Scientist: How does a small helical protein grip a surface that mixes greasy side chains with polar groups reluctant to give up their water? The target is a C39 family peptidase from an unclassified Butyrivibrio, possibly just one domain.

Target: MQWDKRWGYKNYGANYVGVAGCGPTCLAMVACGLKNDSELNPFVVATYASNEGFYTYGEGTSWSIMTEGAKHYGLNVVTGDVSSDYILANLSSKAPMICSMSPGDFTKTGHFIVLTGIDAEGKIIVNDPNSPKNSSKHWDVESLVSQMKSVWKYSNA

Starting minibinder: QSYLEKKYNMFFIFGNILYKMGVISKEGEENKKYTEKEIYDNAVKAVDYLLDYYDKKLILDVAEELLKLYKKYYGNNKDIIKFFEFVKKILLQ

This is the structural model for those sequences.
């Protein structure tokens, strides 16, 4: 068995952090948080994404991982409205959201972030896999929505 | 930010550093050879960045867990191992 050839093909999704983007990391955060399952890490999710064809070379992770991947891990998922009203009405610690972001404060090209809750002042608690700085601040919902392409809401099945 | 969220942020950050170094590569790209100094310098940059946001003990614990996962899923890459050995050495100074 050739190590390099097998490594190249089977590990393509396994090198996800630099190749597949932040999608598997965001889904792992959401799924692990909702299922309380420490074995559900980004390597597991990236391997699944690669094996199932959700990863596209040069393009990153297919958005369908956010729906079909979530269902695979036993989560309910709903595609939400990209609006402040929707997020404020539906976001909670038991119903986190993943957002696809346009160029702006989070990315120059495209990126996924996790919304995890709303603070006492009505600001949005964000986990940006690429930025502890962005994750350390709470965000105005209007600012997030202005940079948002899509949103998915998750809950336990 | 929960412990799990901090951990997975660091997984992503370390992974991006390793990818940008070329230690982890896409299919069809060649891995580059690195000097020990180059690996050390990138470990210093990673630790300096993460210490602005996370405590030393947490970074150390995450780095140890992450190395185990890299070994499990990708085998024993000498440059990855050396990178994380330097991360641990720097944090334990």
């Amino acid at each position: 068995m050739q190590w390099d050839k097998r490594w190249g093909y089977k590990n393509y999704g396994a090198n996800y952090v630099g190749v597949a983007g932040c999608g598997p990391t965001c889904l792992a955060m959401v799924a692990c948080g909702l299922k309380n399952d420490s074995e559900l890490n980004p390597f597991v999710v990236a391997t699944y994404a690669s094996n199932e064809g959700f990863y596209t070379y040069g393009e990153g992770t297919s958005w369908s991982i956010m729906t079909e991947g979530a269902k695979h891990y036993g989560l309910n998922v709903v595609t939400g409205d990209v609006s402040s009203d929707y997020i404020l009405a539906n976001l909670s610690s038991k119903a986190p959201m993943i957002c696809s972001m346009s160029p702006g404060d989070f990315t120059k090209t495209g990126h996924f972030i996790v919304l995890t809750g709303i603070d006492a002042e009505g600001k949005i608690i964000v986990n940006d896999p690429n930025s502890p700085k962005n994750s350390s601040k709470h965000w105005d919902v209007e600012s997030l929505v202005s940079q948002m392409k899509s949103v998915w809401k998750y809950s336990n099945a | 930010q929960s412990y799990l969220e901090k951990k997975y942020n660091m997984f992503f950050i370390f992974g991006n550093i390793l990818y940008k170094m070329g230690v982890i590569s896409k299919e069809g790209e060649e891995n580059k050879k690195y000097t020990e100094k180059e690996i050390y310098d990138n470990a210093v940059k990673a630790v300096d960045y993460l210490l602005d946001y996370y405590d030393k003990k947490l970074i150390l614990d995450v780095a140890e867990e992450l190395l185990k996962l890299y070994k499990k899923y990708y085998g024993n890459n000498k440059d990855i191992i050396k990178f994380f050995e330097f991360v641990k050495k720097i944090l334990l100074q």

Colleague: It needs nonpolar contact, plus partners for the polar groups it buries. Here the binder's first helix lies along target M29, P42 and P129, while its third meets target F43. All structures and binding outcomes here are computed, not measured.

Scientist: How is binding affected by the binder replacements F12→M, Y19→R and Y49→R?

Colleague: Very negatively, the prediction says. F12 originally rests against target G21, C22, P129 and N130, Y19 meets target V19, and position 49 only grazes the surface. The mutant has no reliable placement, so lost aromatic packing is just a plausible cause.

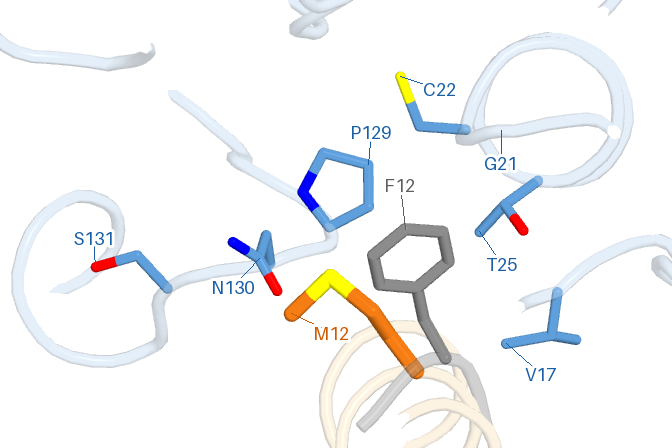
F12→M overlaid on the earlier pose near target G21, C22 and P129, with the old side chain gray, the new orange and target residues blue. Dashes in these pictures mark polar contacts in a single prediction; the discussion ignores those that don't recur across predictions.

Scientist: Would it bind better or worse after E5→T, N9→D and Y74→K?

Colleague: Much worse, in the model. T5 still touches target N127, but D9 loses asparagine's hydrogen bonds to target N127 and the D128 backbone, perhaps because aspartate cannot donate them. K74 abandons target A14, N15 and F43, and the binder shifts.

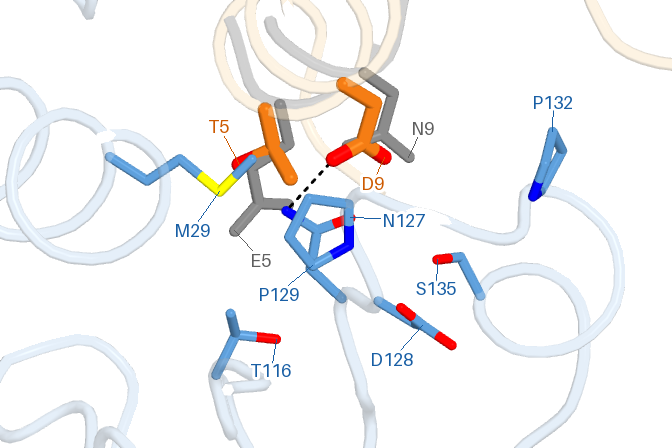
N9→D and E5→T near target N127, D128 and P129.

Scientist: Do E27→Y and Y49→R strengthen binding?

Colleague: No, predicted binding stays about the same. Y27 adds target Y55 and Y57 to its contact with target Y12, and R49 hydrogen-bonds to target N130, without evident gain. The starting design remains the current lead.

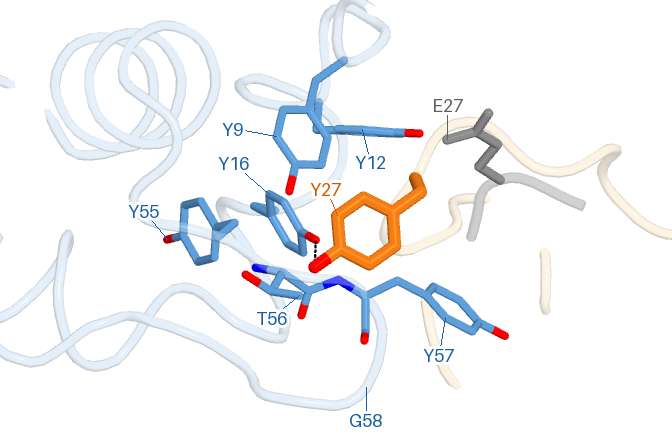
E27→Y near target Y12, Y55 and Y57.

Scientist: What do L69→F and Y74→R do to binding?

Colleague: They are predicted to weaken it. F69 keeps target F43 and adds A14, but R74 gives up tyrosine's packing and backbone hydrogen bonds there. Binder Y73 also leaves target F43. A flexible cation may suit this patch poorly.

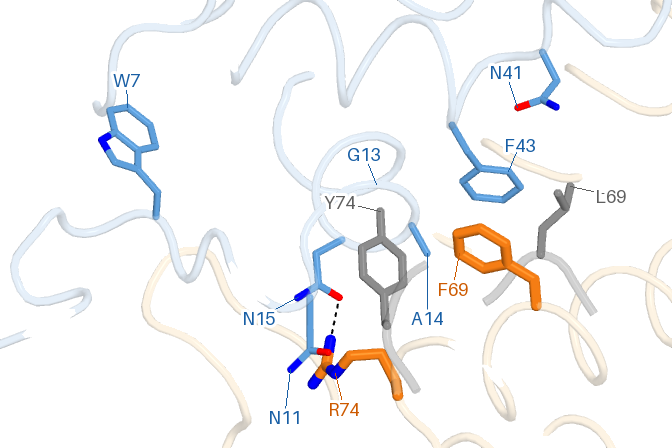
Y74→R and L69→F near target A14, N15 and F43.

Scientist: Better or worse with Y19→R, Y49→L and Y73→M?

Colleague: Far worse, by prediction, with no dependable pose. The rings meeting target V19 and F43 are both gone. Y19→R has now appeared in both unplaced mutants, though never alone.

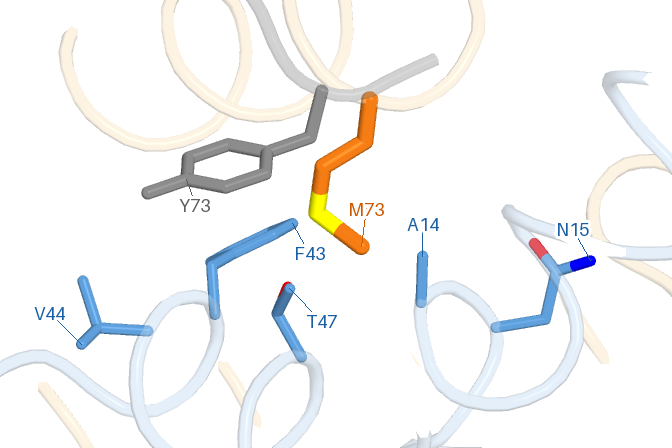
Y73→M overlaid on the earlier pose near target F43, V44 and T47.

Scientist: Do Y53→L and Y73→M strengthen binding?

Colleague: No, expected binding falls sharply, and placement is again uncertain. Y53 normally lies against target P132 and K133, and Y73 against target F43. Flat rings suit proline and phenylalanine, so either loss could matter.

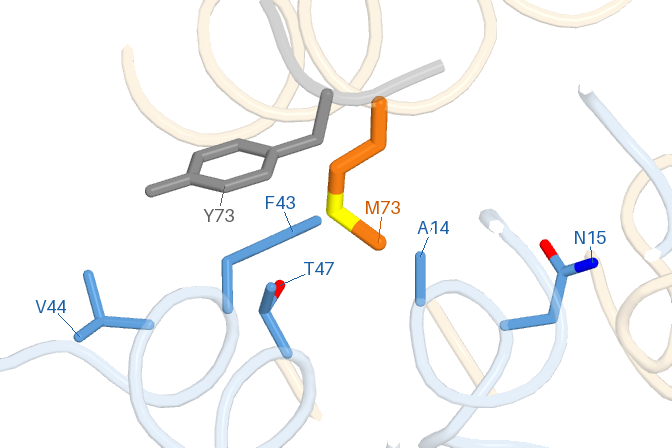
Y73→M overlaid on the earlier pose, with target A14, N15 and F43.

Scientist: How does binding respond to N16→L and G75→A?

Colleague: Negatively, in the prediction. Leucine cannot keep asparagine's hydrogen bond to target N130, and the pose moves. Position 75 has no stable target contact either way, so I suspect position 16, although an indirect effect is possible.

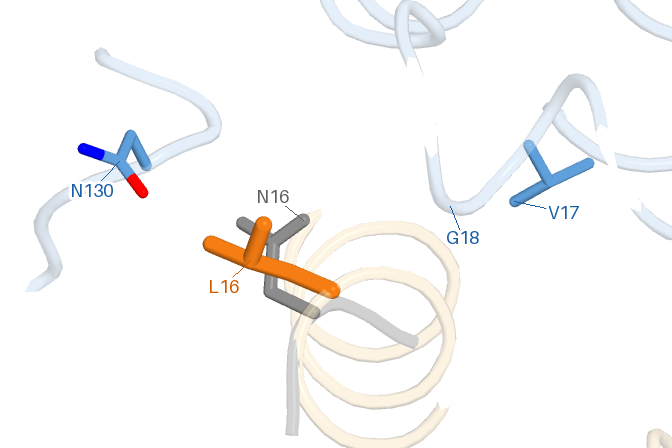
N16→L near target G18 and N130.

Scientist: Would the binder bind better or worse after N9→S, F12→Y and I24→V?

Colleague: Better, as modelled, and this becomes the current lead. Little S9 trades asparagine's hydrogen bonds for one to the target P129 backbone. Binder Y12 keeps the old ring's contacts and reaches target H111, while V24 moves from target N15 to Y16. The credit can't be divided, but asparagine at 9 is evidently dispensable.

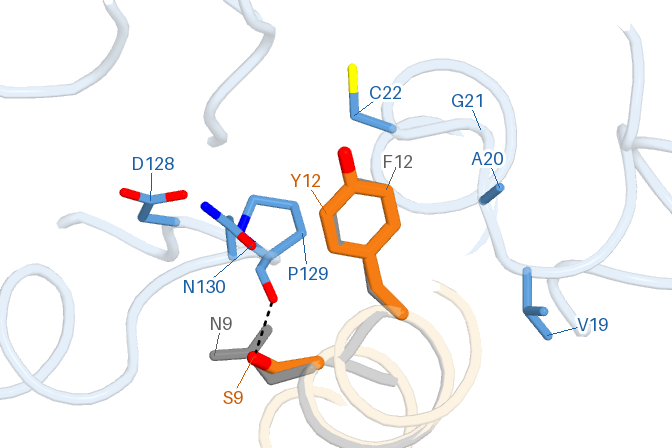
F12→Y and N9→S near target G21, C22, P129 and N130.

Scientist: Do L4→W, Y8→I and Y74→I improve on that?

Colleague: No, predicted binding gets weaker. W4 touches target C32, just as leucine does. I8 retains target A28, M29 and P42 but loses N41 and the L40 backbone hydrogen bond, which needs a polar tip. I74 loses target Y16 and F43.

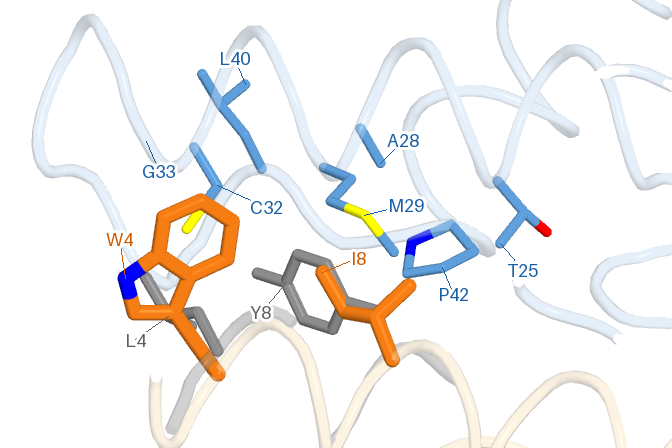
Y8→I and L4→W near target M29, C32, L40 and P42.

Scientist: How is binding affected by K26→I and Y74→N?

Colleague: It isn't, really, in the model. I26 gains target Y12, V19 and Y57, and N74 exchanges ring packing for a hydrogen bond to target N15. Binder N16 loses its bond to target N130, so gains and losses may cancel.

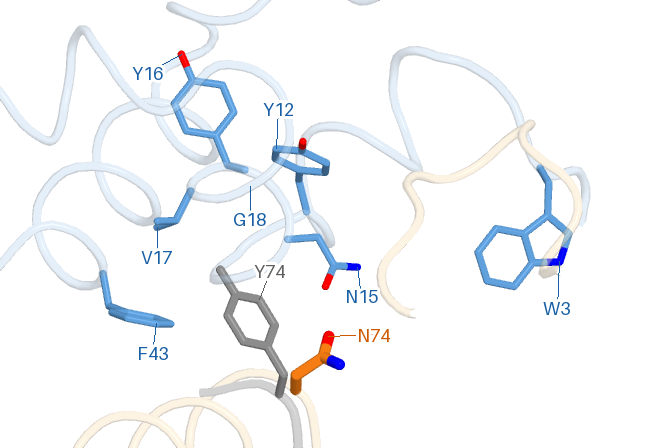
Y74→N near target N15, Y16 and F43.

Scientist: Better or worse after Y8→T and I80→Y?

Colleague: Worse, the prediction suggests. Short T8 retains only target M29 and P42, losing A28, N41 and the L40 bond. Position 80 stays off the interface. As with isoleucine, the side chain at 8 probably lacks tyrosine's reach.

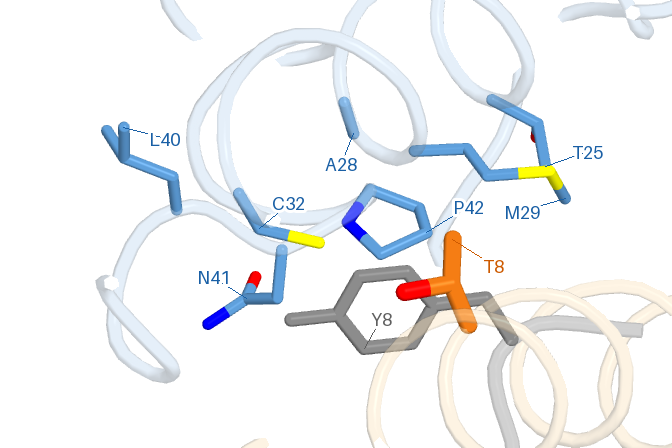
Y8→T near target M29, L40 and P42.

Scientist: Do S9→L, F11→M and Y73→N strengthen binding?

Colleague: No, it is predicted to be much weaker. L9 adds target M29 but forfeits the P129 hydrogen bond. M11 loses target F43, and N73 keeps F43 but loses T47. The binder shifts, breaking the bond from its N16 to target N130.

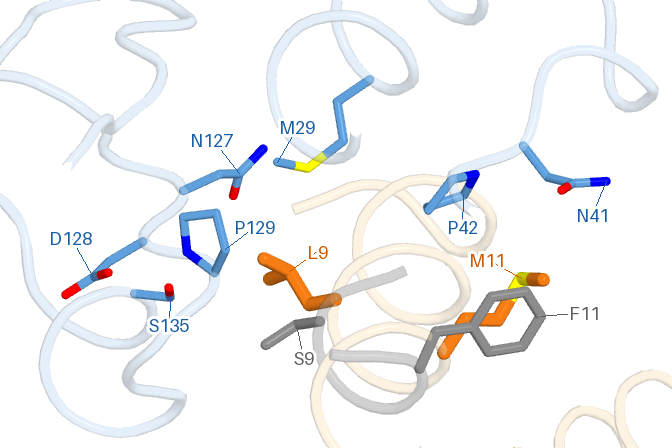
S9→L and F11→M near target M29, P42 and P129.

Scientist: How is binding affected by E5→M and Y74→F?

Colleague: Positively, by prediction, making this the current lead. M5 gives up a hydrogen bond to target N127 but stays against it and adds target M29. F74 moves from target Y16 and F43 to V19. Both swap polar groups for greasy surface, which may be cheaper to bury, though neither is tested alone.

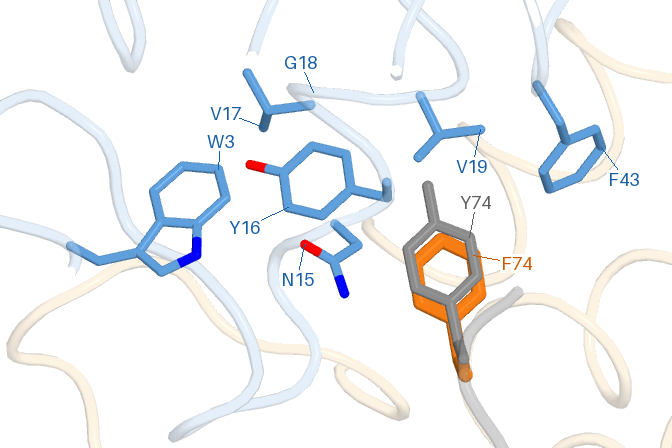
Y74→F near target Y16, V19 and F43.

Scientist: Would it bind better or worse after M5→E, S9→H and Y12→F?

Colleague: Far worse in the model, with no trustworthy pose. E5 and F12 restore residues the starting design accommodates, so suspicion falls on histidine, which may be too bulky for serine's place against target P129.

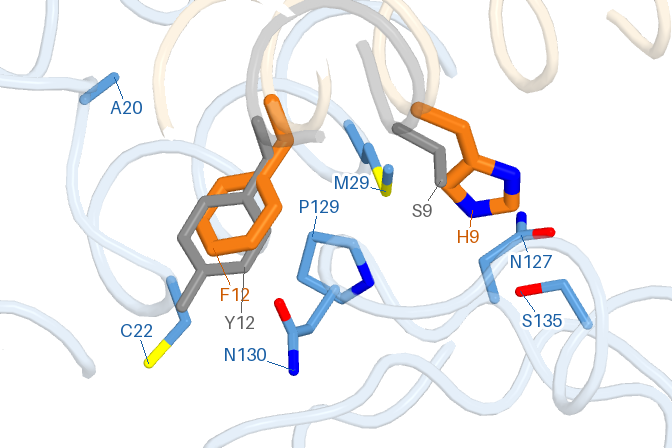
Y12→F and S9→H near target C22, P129 and N130.

Scientist: Do V23→I and K26→F strengthen binding?

Colleague: No, expected binding is about the same. Position 23 stays clear of the target, and F26 loses lysine's contact with target Y57. As the binder shifts, F74 gains target G13 and A14, perhaps compensating.

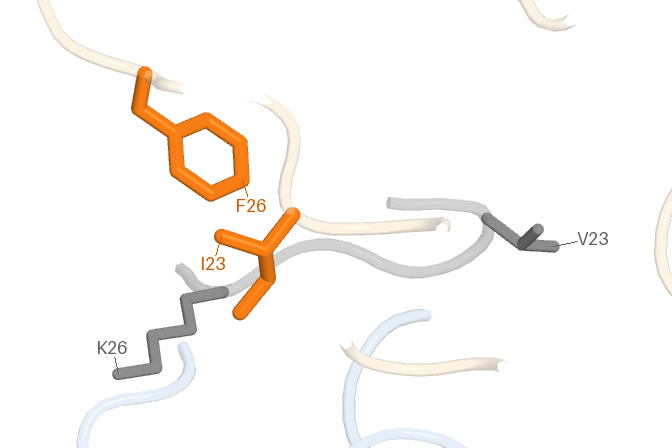
K26→F and V23→I with the old binder overlaid on the new pose and no target residue close enough to draw.

Scientist: Which design comes out best overall?

Colleague: The one carrying E5→M, N9→S, F12→Y, I24→V and Y74→F. It has a confidently modelled interface and better predicted binding than the start.

Its sequence: QSYLMKKYSMFYIFGNILYKMGVVSKEGEENKKYTEKEIYDNAVKAVDYLLDYYDKKLILDVAEELLKLYKKYFGNNKDIIKFFEFVKKILLQ

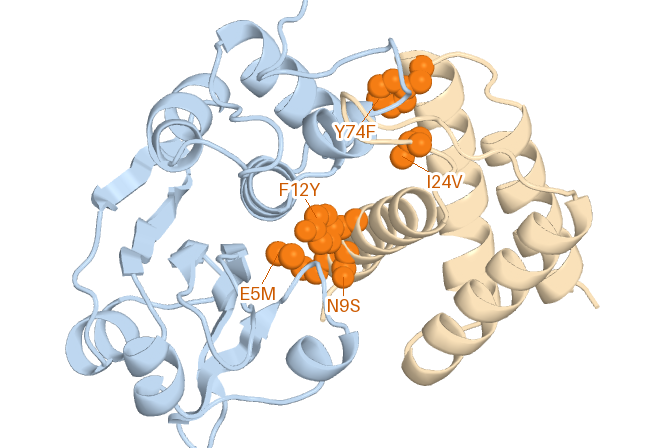
The final complex, with the target pale blue, the binder pale orange and side chains differing from the start as orange spheres.

Scientist: So what does this target want from a binder?

Colleague: The predictions favor a first helix with nonpolar M5 against target M29, Y8 reaching the target L40 backbone, and a small hydrogen-bond donor at 9 beside target P129. They also favor binder Y12 by target C22 and H111, and polar N16 facing target N130. Around these, the best design keeps rings at 11 and 73 against target F43, at 53 against target P132, and at 19 and 74 by target Y16 and V19.

Because the replacements come in groups, the warnings are inferences. The predictions argue against shortening Y8, putting bulk or negative charge at 9, removing the rings at 19 or 73, and placing a cation at 74. Extra contacts from loop positions 26 and 27 bring no clear predicted gain.